Interviewer: The target is a DUF1844 domain-containing protein from Caldimicrobium sp., with this sequence: MVFFVRARYYFSYAESLLKEVQSGTRPLTPSLALDIFSLGLKAIYALEVAKPEEQKPSLEELVQRVSASVSPGLKRLIFELKEELKGLSSEDIAQKQAIIIEKLSEYLMLIKEELKPIL

The starting design is an 83-residue minibinder: SDVAELENLLKEAEKGADDPKEREQGLRALRYIVNFVKGHADDPDFAEIVAEFRELFARFFAAREKRLADNPEFQALKARLLQ

Predicted starting complex, target first:
């Protein structure tokens, strides 16, 4: 009875966090960028497995599982973001903030398109 | 409810089977039905809804056998559910 509700929750929470960053009410940190990225992946993952919260997938497992089931454009962006966020320092955030926010925004837009049948 | 959500997904799948402009979204919808059915195949709490949607899925393809026969993406989803 909660299969589709989890996907919506993960996505709306990712959107909420990105909106806080975009409005300036919350600073973008390396961990927050990874959280937004992971929540977007979890939204799709929740449609791929019956009990997603019991699986406790690593980021690598999320990337591999989700990239295999989405559009080619979203697949490419997932791998780009994985590499962009890998080992990201606070200094890197300060230099790349606008680019990372833009990529996360495009990413969540494409996640939303994947989820459209249940939204 | 999960039944209502799955019924909505089936309507989207029907649009995608009937209209090339809706094809990608319809395929996503059908994939989500397949994922639900296969993901809960062994869960007794979902046995009735799984059985119902296996049957509705079969009727979906039977009604569109000629239209979908040469569409590899729909046929792959059909094959996946029958496994």
């Amino acid at each position: 009875m909660v299969f589709f509700v989890r996907a919506r929750y993960y996505f709306s929470y990712a959107e909420s966090l990105l909106k806080e960053v975009q409005s300036g009410t919350r600073p973008l940190t390396p961990s927050l960028a990874l959280d937004i990225f992971s929540l977007g992946l979890k939204a799709i993952y929740a449609l791929e497995v019956a009990k997603p919260e019991e699986q406790k997938p690593s980021l690598e497992e999320l990337v591999q599982r989700v990239s295999a089931s989405v559009s080619p454009g979203l697949k490419r962006l997932i791998f780009e973001l994985k590499e962009e966020l890998k080992g990201l320092s606070s200094e890197d955030i300060a230099q790349k903030q606008a680019i990372i926010i833009e990529k996360l925004s495009e990413y969540l837009m494409l996640i939303k398109e994947e989820l459209k049948p249940i939204l | 409810s999960d039944v209502a959500e799955l019924e909505n997904l089936l309507k989207e799948a029907e649009k995608g089977a009937d209209d090339p402009k809706e094809r990608e979204q319809g395929l996503r919808a059908l994939r989500y039905i397949v994922n639900f059915v296969k993901g809960h195949a062994d869960d007794p709490d979902f046995a009735e809804i799984v059985a119902e949607f296996r049957e509705l899925f079969a009727r979906f393809f039977a009604a569109r056998e000629k239209r979908l026969a040469d569409n590899p993406e729909f046929q792959a989803l059909k094959a996946r559910l029958l496994q």

Where does it sit?

Designer: Binder helices 1 and 2 cover a hydrophobic patch made of target Phe3, Phe4, Leu47, Pro117 and Ile118, with the target's charged Arg8, Glu48 and Glu114 alongside. Every structure and outcome here comes from computation, with nothing measured. Each variant is built on and compared with the template, the best design so far.

Interviewer: Is the E5K, F36E variant expected to keep, gain or lose binding?

Designer: It is predicted to lose binding. Binder Glu5 pairs with target Arg8, and binder Phe36 rests against target Phe3. Reversing one charge and putting another beside an aromatic ring could each be costly.

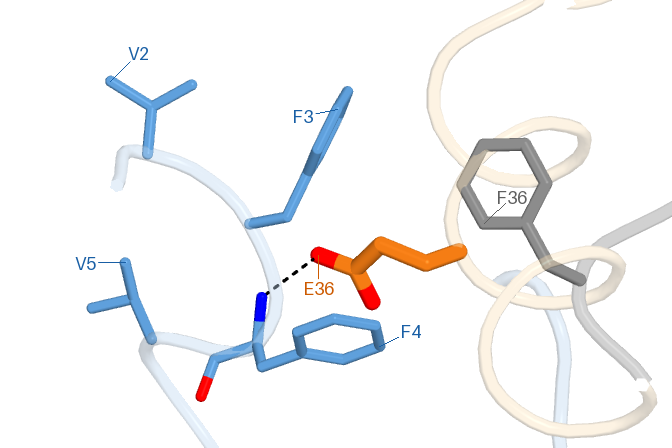
F36E near target Phe3 and Phe4, with the old side chain gray, the new one orange and target residues blue. Each close-up shows one of several predicted models, with close polar atoms joined by dashes; a bond that most other predictions lack is treated as absent in the text.

Interviewer: Is binding preserved with A29I and F46M?

Designer: No, predicted binding is greatly reduced. Binder Ala29 lies against target Pro117, while binder Phe46 only grazes target Met1. Isoleucine may crowd the proline, but the variant has no reliable placement to confirm that.

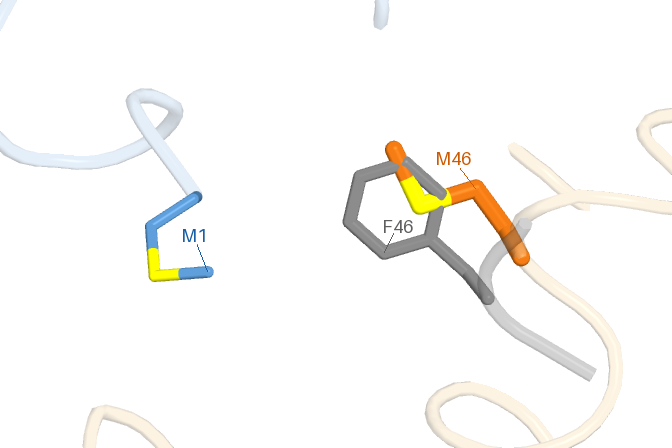
F46M near target Met1, overlaid on the template's pose.

Interviewer: What do A29L, D43S and I49V do to affinity?

Designer: They lower it in the prediction. Binder Asp43 hardly reaches target Lys51, and binder Ile49 has no consistent contact, so suspicion falls on the larger side chain facing target Pro117.

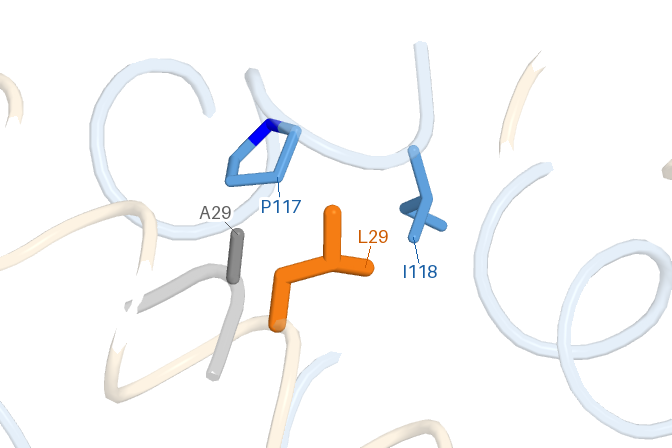
A29L beside target Pro117 and Ile118.

Interviewer: With E5D, R28N and N35R, is binding stronger or weaker?

Designer: Much weaker, as modelled. Binder Glu5 and Arg28 form salt bridges with target Arg8 and Glu114, and binder Asn35 hydrogen-bonds to target Glu48 and the Leu47 backbone. Such bonds depend on reach, which all these changes alter.

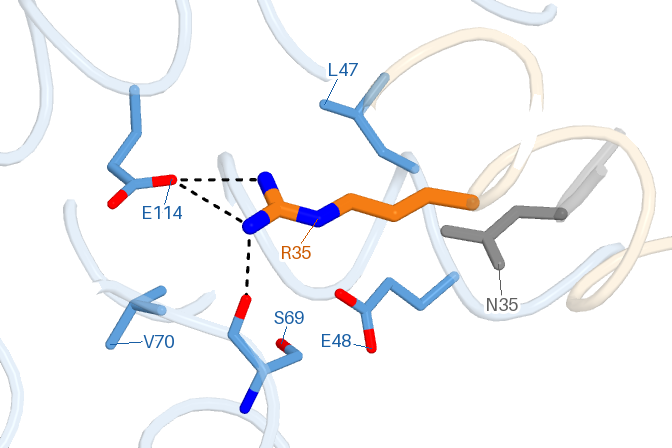
N35R with target Leu47, Glu48 and Ser69.

Interviewer: Do D2N, Y32D and N35L favour or disfavour binding?

Designer: They strongly disfavour predicted binding. Binder Tyr32 nestles against target Leu47 and Pro117, where aspartate would probably be hard to bury. Leucine cannot supply binder Asn35's side-chain hydrogen bonds, and binder Asp2's bond to the target Met1 backbone may also suffer.

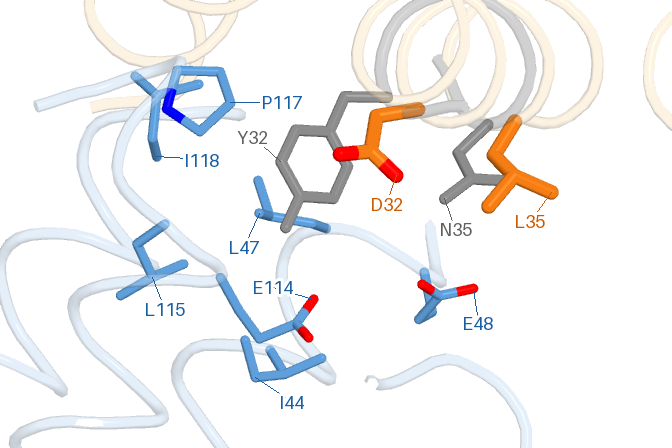
Y32D and N35L near target Leu47, Glu48 and Pro117, overlaid on the template's pose.

Interviewer: Rank Y32L with D43W against the template.

Designer: The template is predicted to bind far more strongly. Leucine is hydrophobic but lacks binder Tyr32's ring and its hydrogen bond to the target Glu114 backbone. The bulky tryptophan in the binder's loop may share the blame.

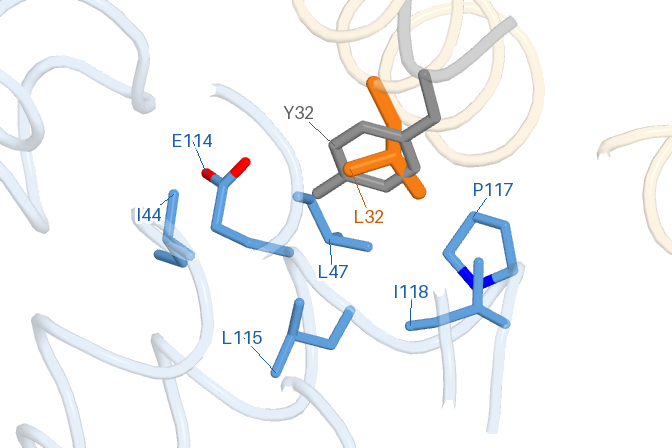
Y32L among target Leu47, Glu114 and Pro117.

Interviewer: Should Y32W with A63S keep, gain or lose binding?

Designer: It is expected to lose binding. Binder Ala63 has no regular target partner, so perhaps tryptophan fits the tyrosine's place poorly in this template, though the changes aren't separated.

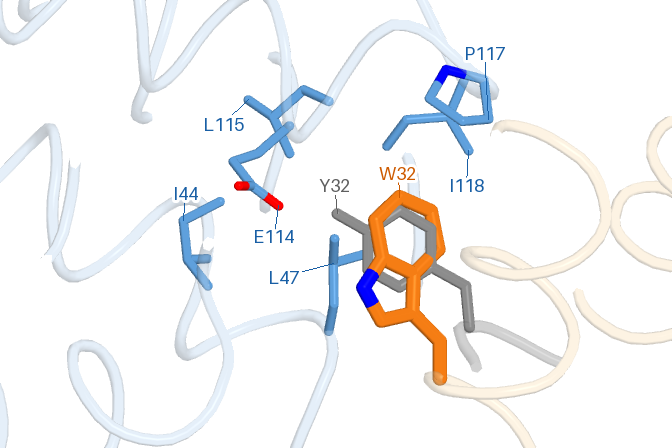
Y32W among target Leu47, Glu114 and Pro117.

Interviewer: Does binding survive Y32A, F36L and D43P?

Designer: It falls sharply in the prediction. The binder gives up the rings that meet target Leu47, Pro117 and Phe3, plausibly leaving gaps, and proline may reshape its loop.

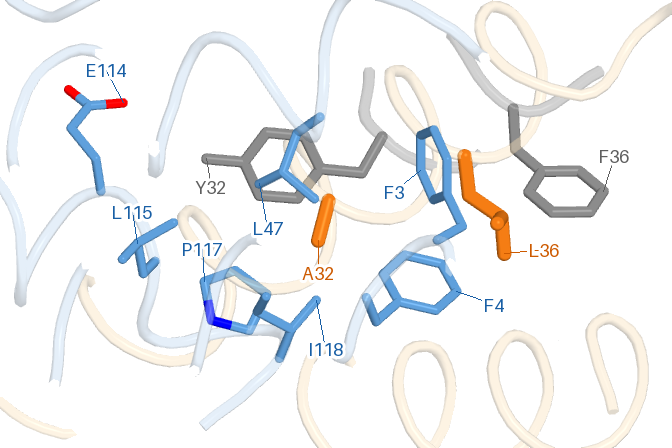
Y32A and F36L near target Phe3, Leu47 and Pro117, overlaid on the template's pose.

Interviewer: How do D2M, A29V and Y32V affect affinity?

Designer: Computed affinity holds about steady, so the template stays. The binder shifts, with both new valines against target Pro117 and its Met2 against target Met1 and Phe4, while the salt bridge to target Arg8 disappears. New packing may offset the losses, so neither a larger residue 29 nor replacing the binder's Tyr32 is always harmful.

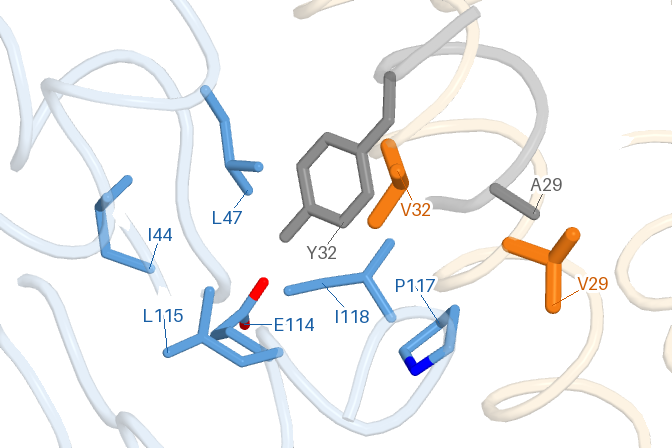
Y32V and A29V with target Leu47 and Pro117.

Interviewer: Stronger or weaker with E5K, Y32W and F36E?

Designer: Much stronger, as predicted, and this becomes the template. The pose shifts. Binder Trp32 retains the contact with target Leu47 and hydrogen-bonds to target Glu48 instead of Glu114. Binder Glu36 lies along target Phe3 and Phe4, bonding to the latter's backbone. Binder Lys5 touches target Phe4, Ile118 and Arg8, despite the like charge, and binder Asp2 takes over the salt bridge to that arginine.

Interviewer: Yet those changes appear in losing variants.

Designer: Yes. Adding Y32W turns the losing E5K, F36E pair into a winner, although Y32W loses alongside A63S. The changes seem to depend on each other, perhaps through the new pose.

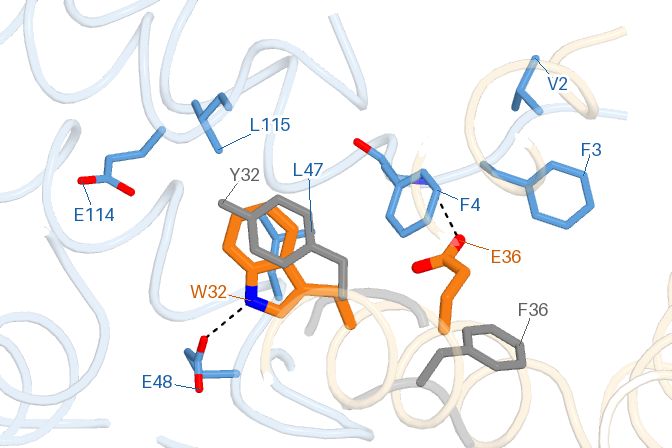
Y32W and F36E with target Phe3, Phe4, Leu47 and Glu48.

Interviewer: Do S1N, D2A and R31M help or hinder binding?

Designer: They greatly hinder modelled binding. Binder Asp2 and Arg31 pair with target Arg8 and Glu48, and neutral replacements cannot form those salt bridges. Binder Ser1 has no stable contact and probably matters less.

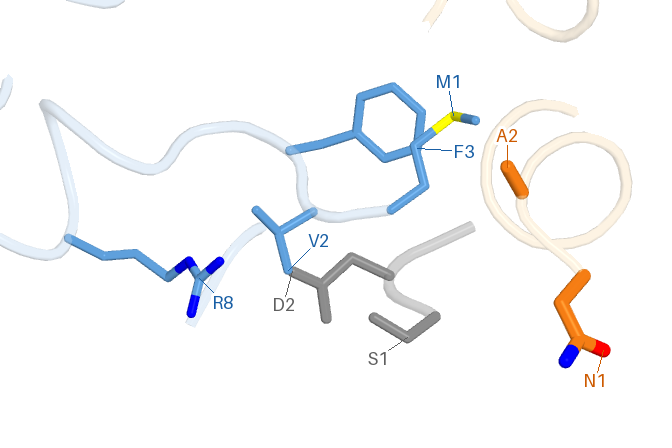
D2A and S1N near target Met1, Phe3 and Arg8, overlaid on the template's pose.

Interviewer: Which binds more strongly, the template or the S1M, W32K, G39F variant?

Designer: The template, by a wide predicted margin. Lysine probably covers target Leu47 less well than binder Trp32 does, and a ring replacing binder Gly39 could crowd target Ala50 and Lys51.

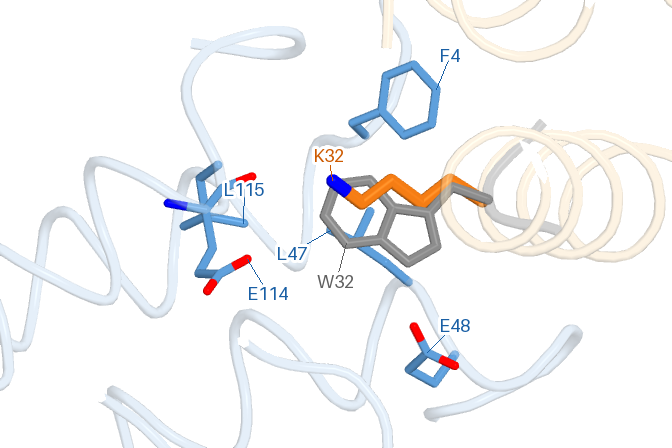
W32K near target Leu47 and Glu48, overlaid on the template's pose.

Interviewer: Would L6M, R28L and F46M keep, gain or lose binding?

Designer: A large loss is expected. Binder Arg28 bonds to the backbones of target Ser69 and Glu114 and pairs with that glutamate's charge, whereas leucine merely brushes them. That looks like the main cost, since binder Met6 still meets target Phe3 and Phe4, although binder Met46 also lets go of target Met1.

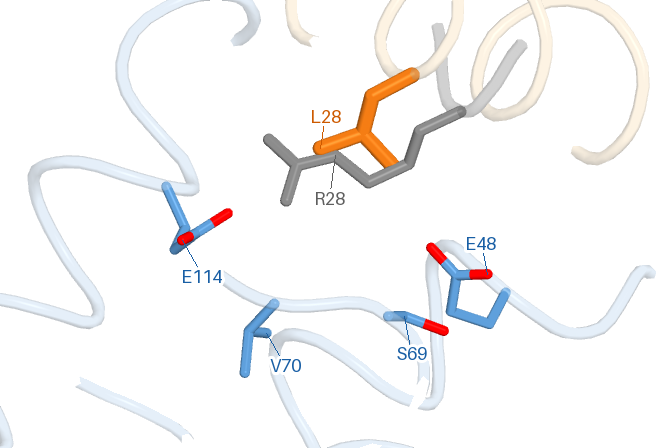
R28L with target Glu48, Ser69 and Glu114.

Interviewer: Is binding maintained with L9Q, R28K and N35T?

Designer: No, it is predicted to drop steeply. Binder Leu9 sits among target Phe4, Pro117 and Ile118, an unpromising home for polar glutamine. Lysine and threonine may also miss the backbone bonds made by binder Arg28 and Asn35.

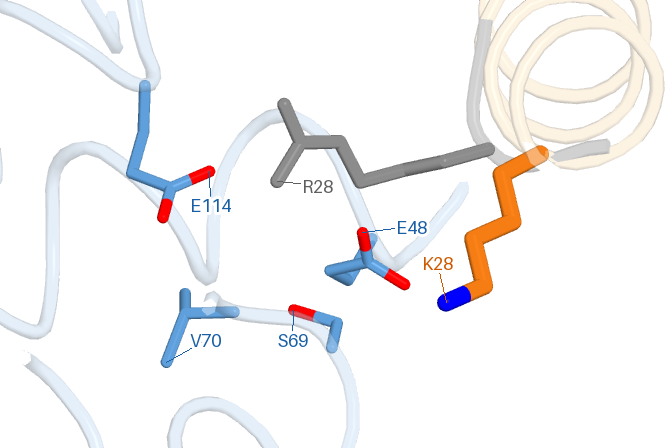
R28K near target Ser69 and Glu114, overlaid on the template's pose.

Interviewer: What happens to affinity with R31Q, N35A and H40Y?

Designer: Computed affinity is much lower. Likely costs are binder Arg31's salt bridge to target Glu48 and binder Asn35's bonds to the target Leu47 and Glu48 backbone. Binder His40 only skims target Val2, and the tyrosine's part is unclear.

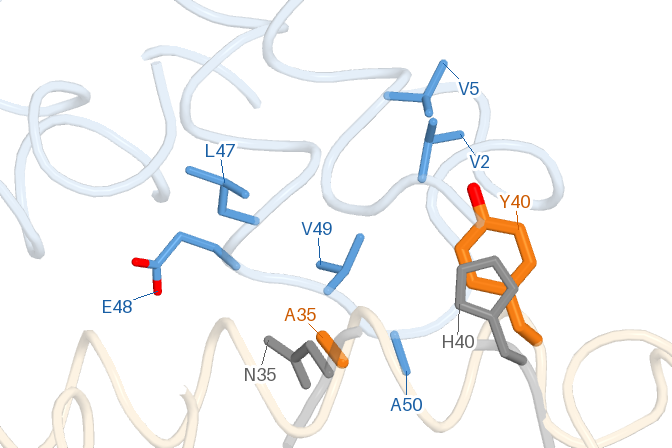
N35A and H40Y near target Val2, Leu47 and Glu48, overlaid on the template's pose.

Interviewer: Is the E12Q, F46A, I49V variant stronger or weaker?

Designer: Stronger in the prediction, and it becomes the template. Binder Gln12 and Val49 preserve contacts with target Pro117 and Phe3 respectively. Binder Ala46 surrenders most of the old ring's packing, but binder His40 now bonds to the target Val2 backbone and binder Val50 reaches target Phe3. Smaller side chains may let the target's N-terminus settle in, even though binder Asp2 loses its salt bridge.

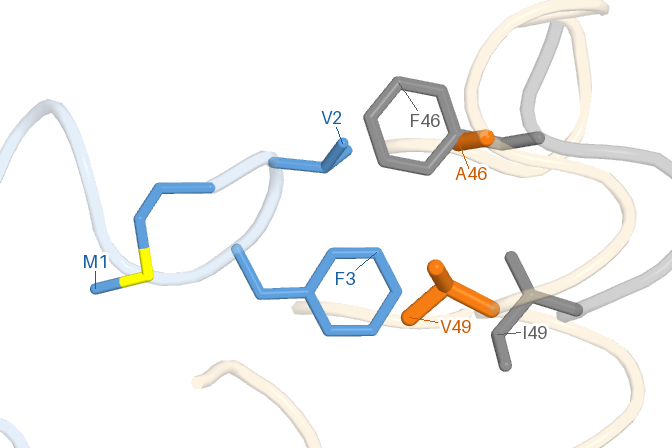
F46A and I49V with target Met1, Val2 and Phe3.

Interviewer: Do A17I and Q83N favour or disfavour binding?

Designer: They favour predicted binding and join the template. Neither binder position makes a lasting target contact before or after, so the contacts don't explain the gain.

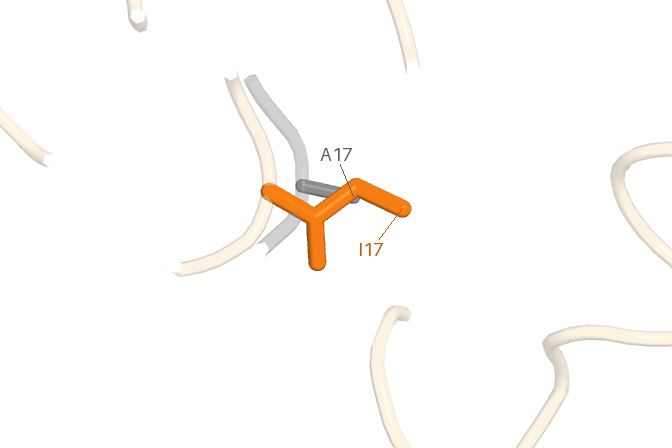
A17I, with no target residue near enough to draw.

Interviewer: How does the D2M, R31L, V37S variant rank against the template?

Designer: The template is expected to bind far more strongly. Binder Asp2 bonds to the target Val2 and Phe3 backbone, binder Arg31 pairs with target Glu48, and binder Val37 leans on target Phe3. Each replacement swaps polar for hydrophobic or the reverse, so any could contribute.

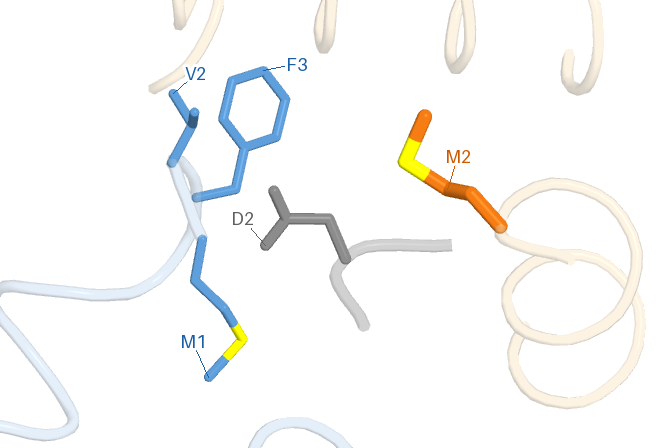
D2M near target Met1, Val2 and Phe3, overlaid on the template's pose.

Interviewer: Which design is best overall?

Designer: The one carrying E5K, E12Q, A17I, Y32W, F36E, F46A, I49V and Q83N. It has a confidently modelled interface and is predicted to bind far better than the start.

Its sequence is: SDVAKLENLLKQAEKGIDDPKEREQGLRALRWIVNEVKGHADDPDAAEVVAEFRELFARFFAAREKRLADNPEFQALKARLLN

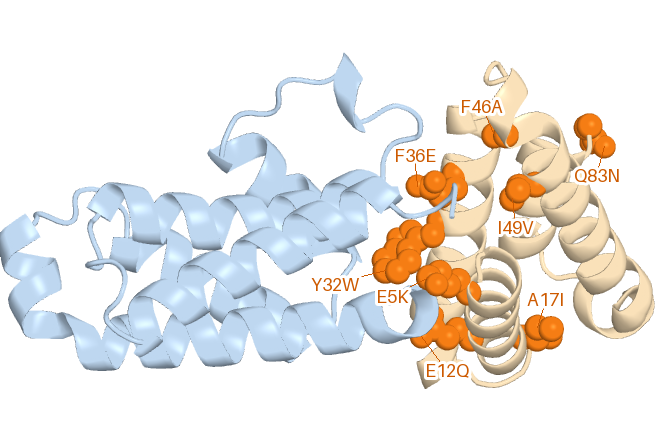
The final complex, with the target pale blue, the binder pale orange and side chains that differ from the start as orange spheres.

Interviewer: What does this target want from a binder?

Designer: The predictions favour hydrophobic cover for target Phe3 from binder Val37, Val49, Val50 and Phe53, with binder Leu9 spanning target Phe4, Pro117 and Ile118. They favour binder Trp32 on target Leu47 when accompanied by binder Lys5 and Glu36, and possibly a small residue at binder position 46.

Around that core, they favour polar groups with suitable reach: binder Asp2, Asn8, Asn35, Glu36 and His40 bonding to target backbone, and binder Arg28 and Arg31 pairing with target Glu114 and Glu48. They generally disfavour stripping those polar groups or making the hydrophobic contacts at binder positions 9, 32 and 37 polar. Because the changes come in groups, each single-position preference remains an inference.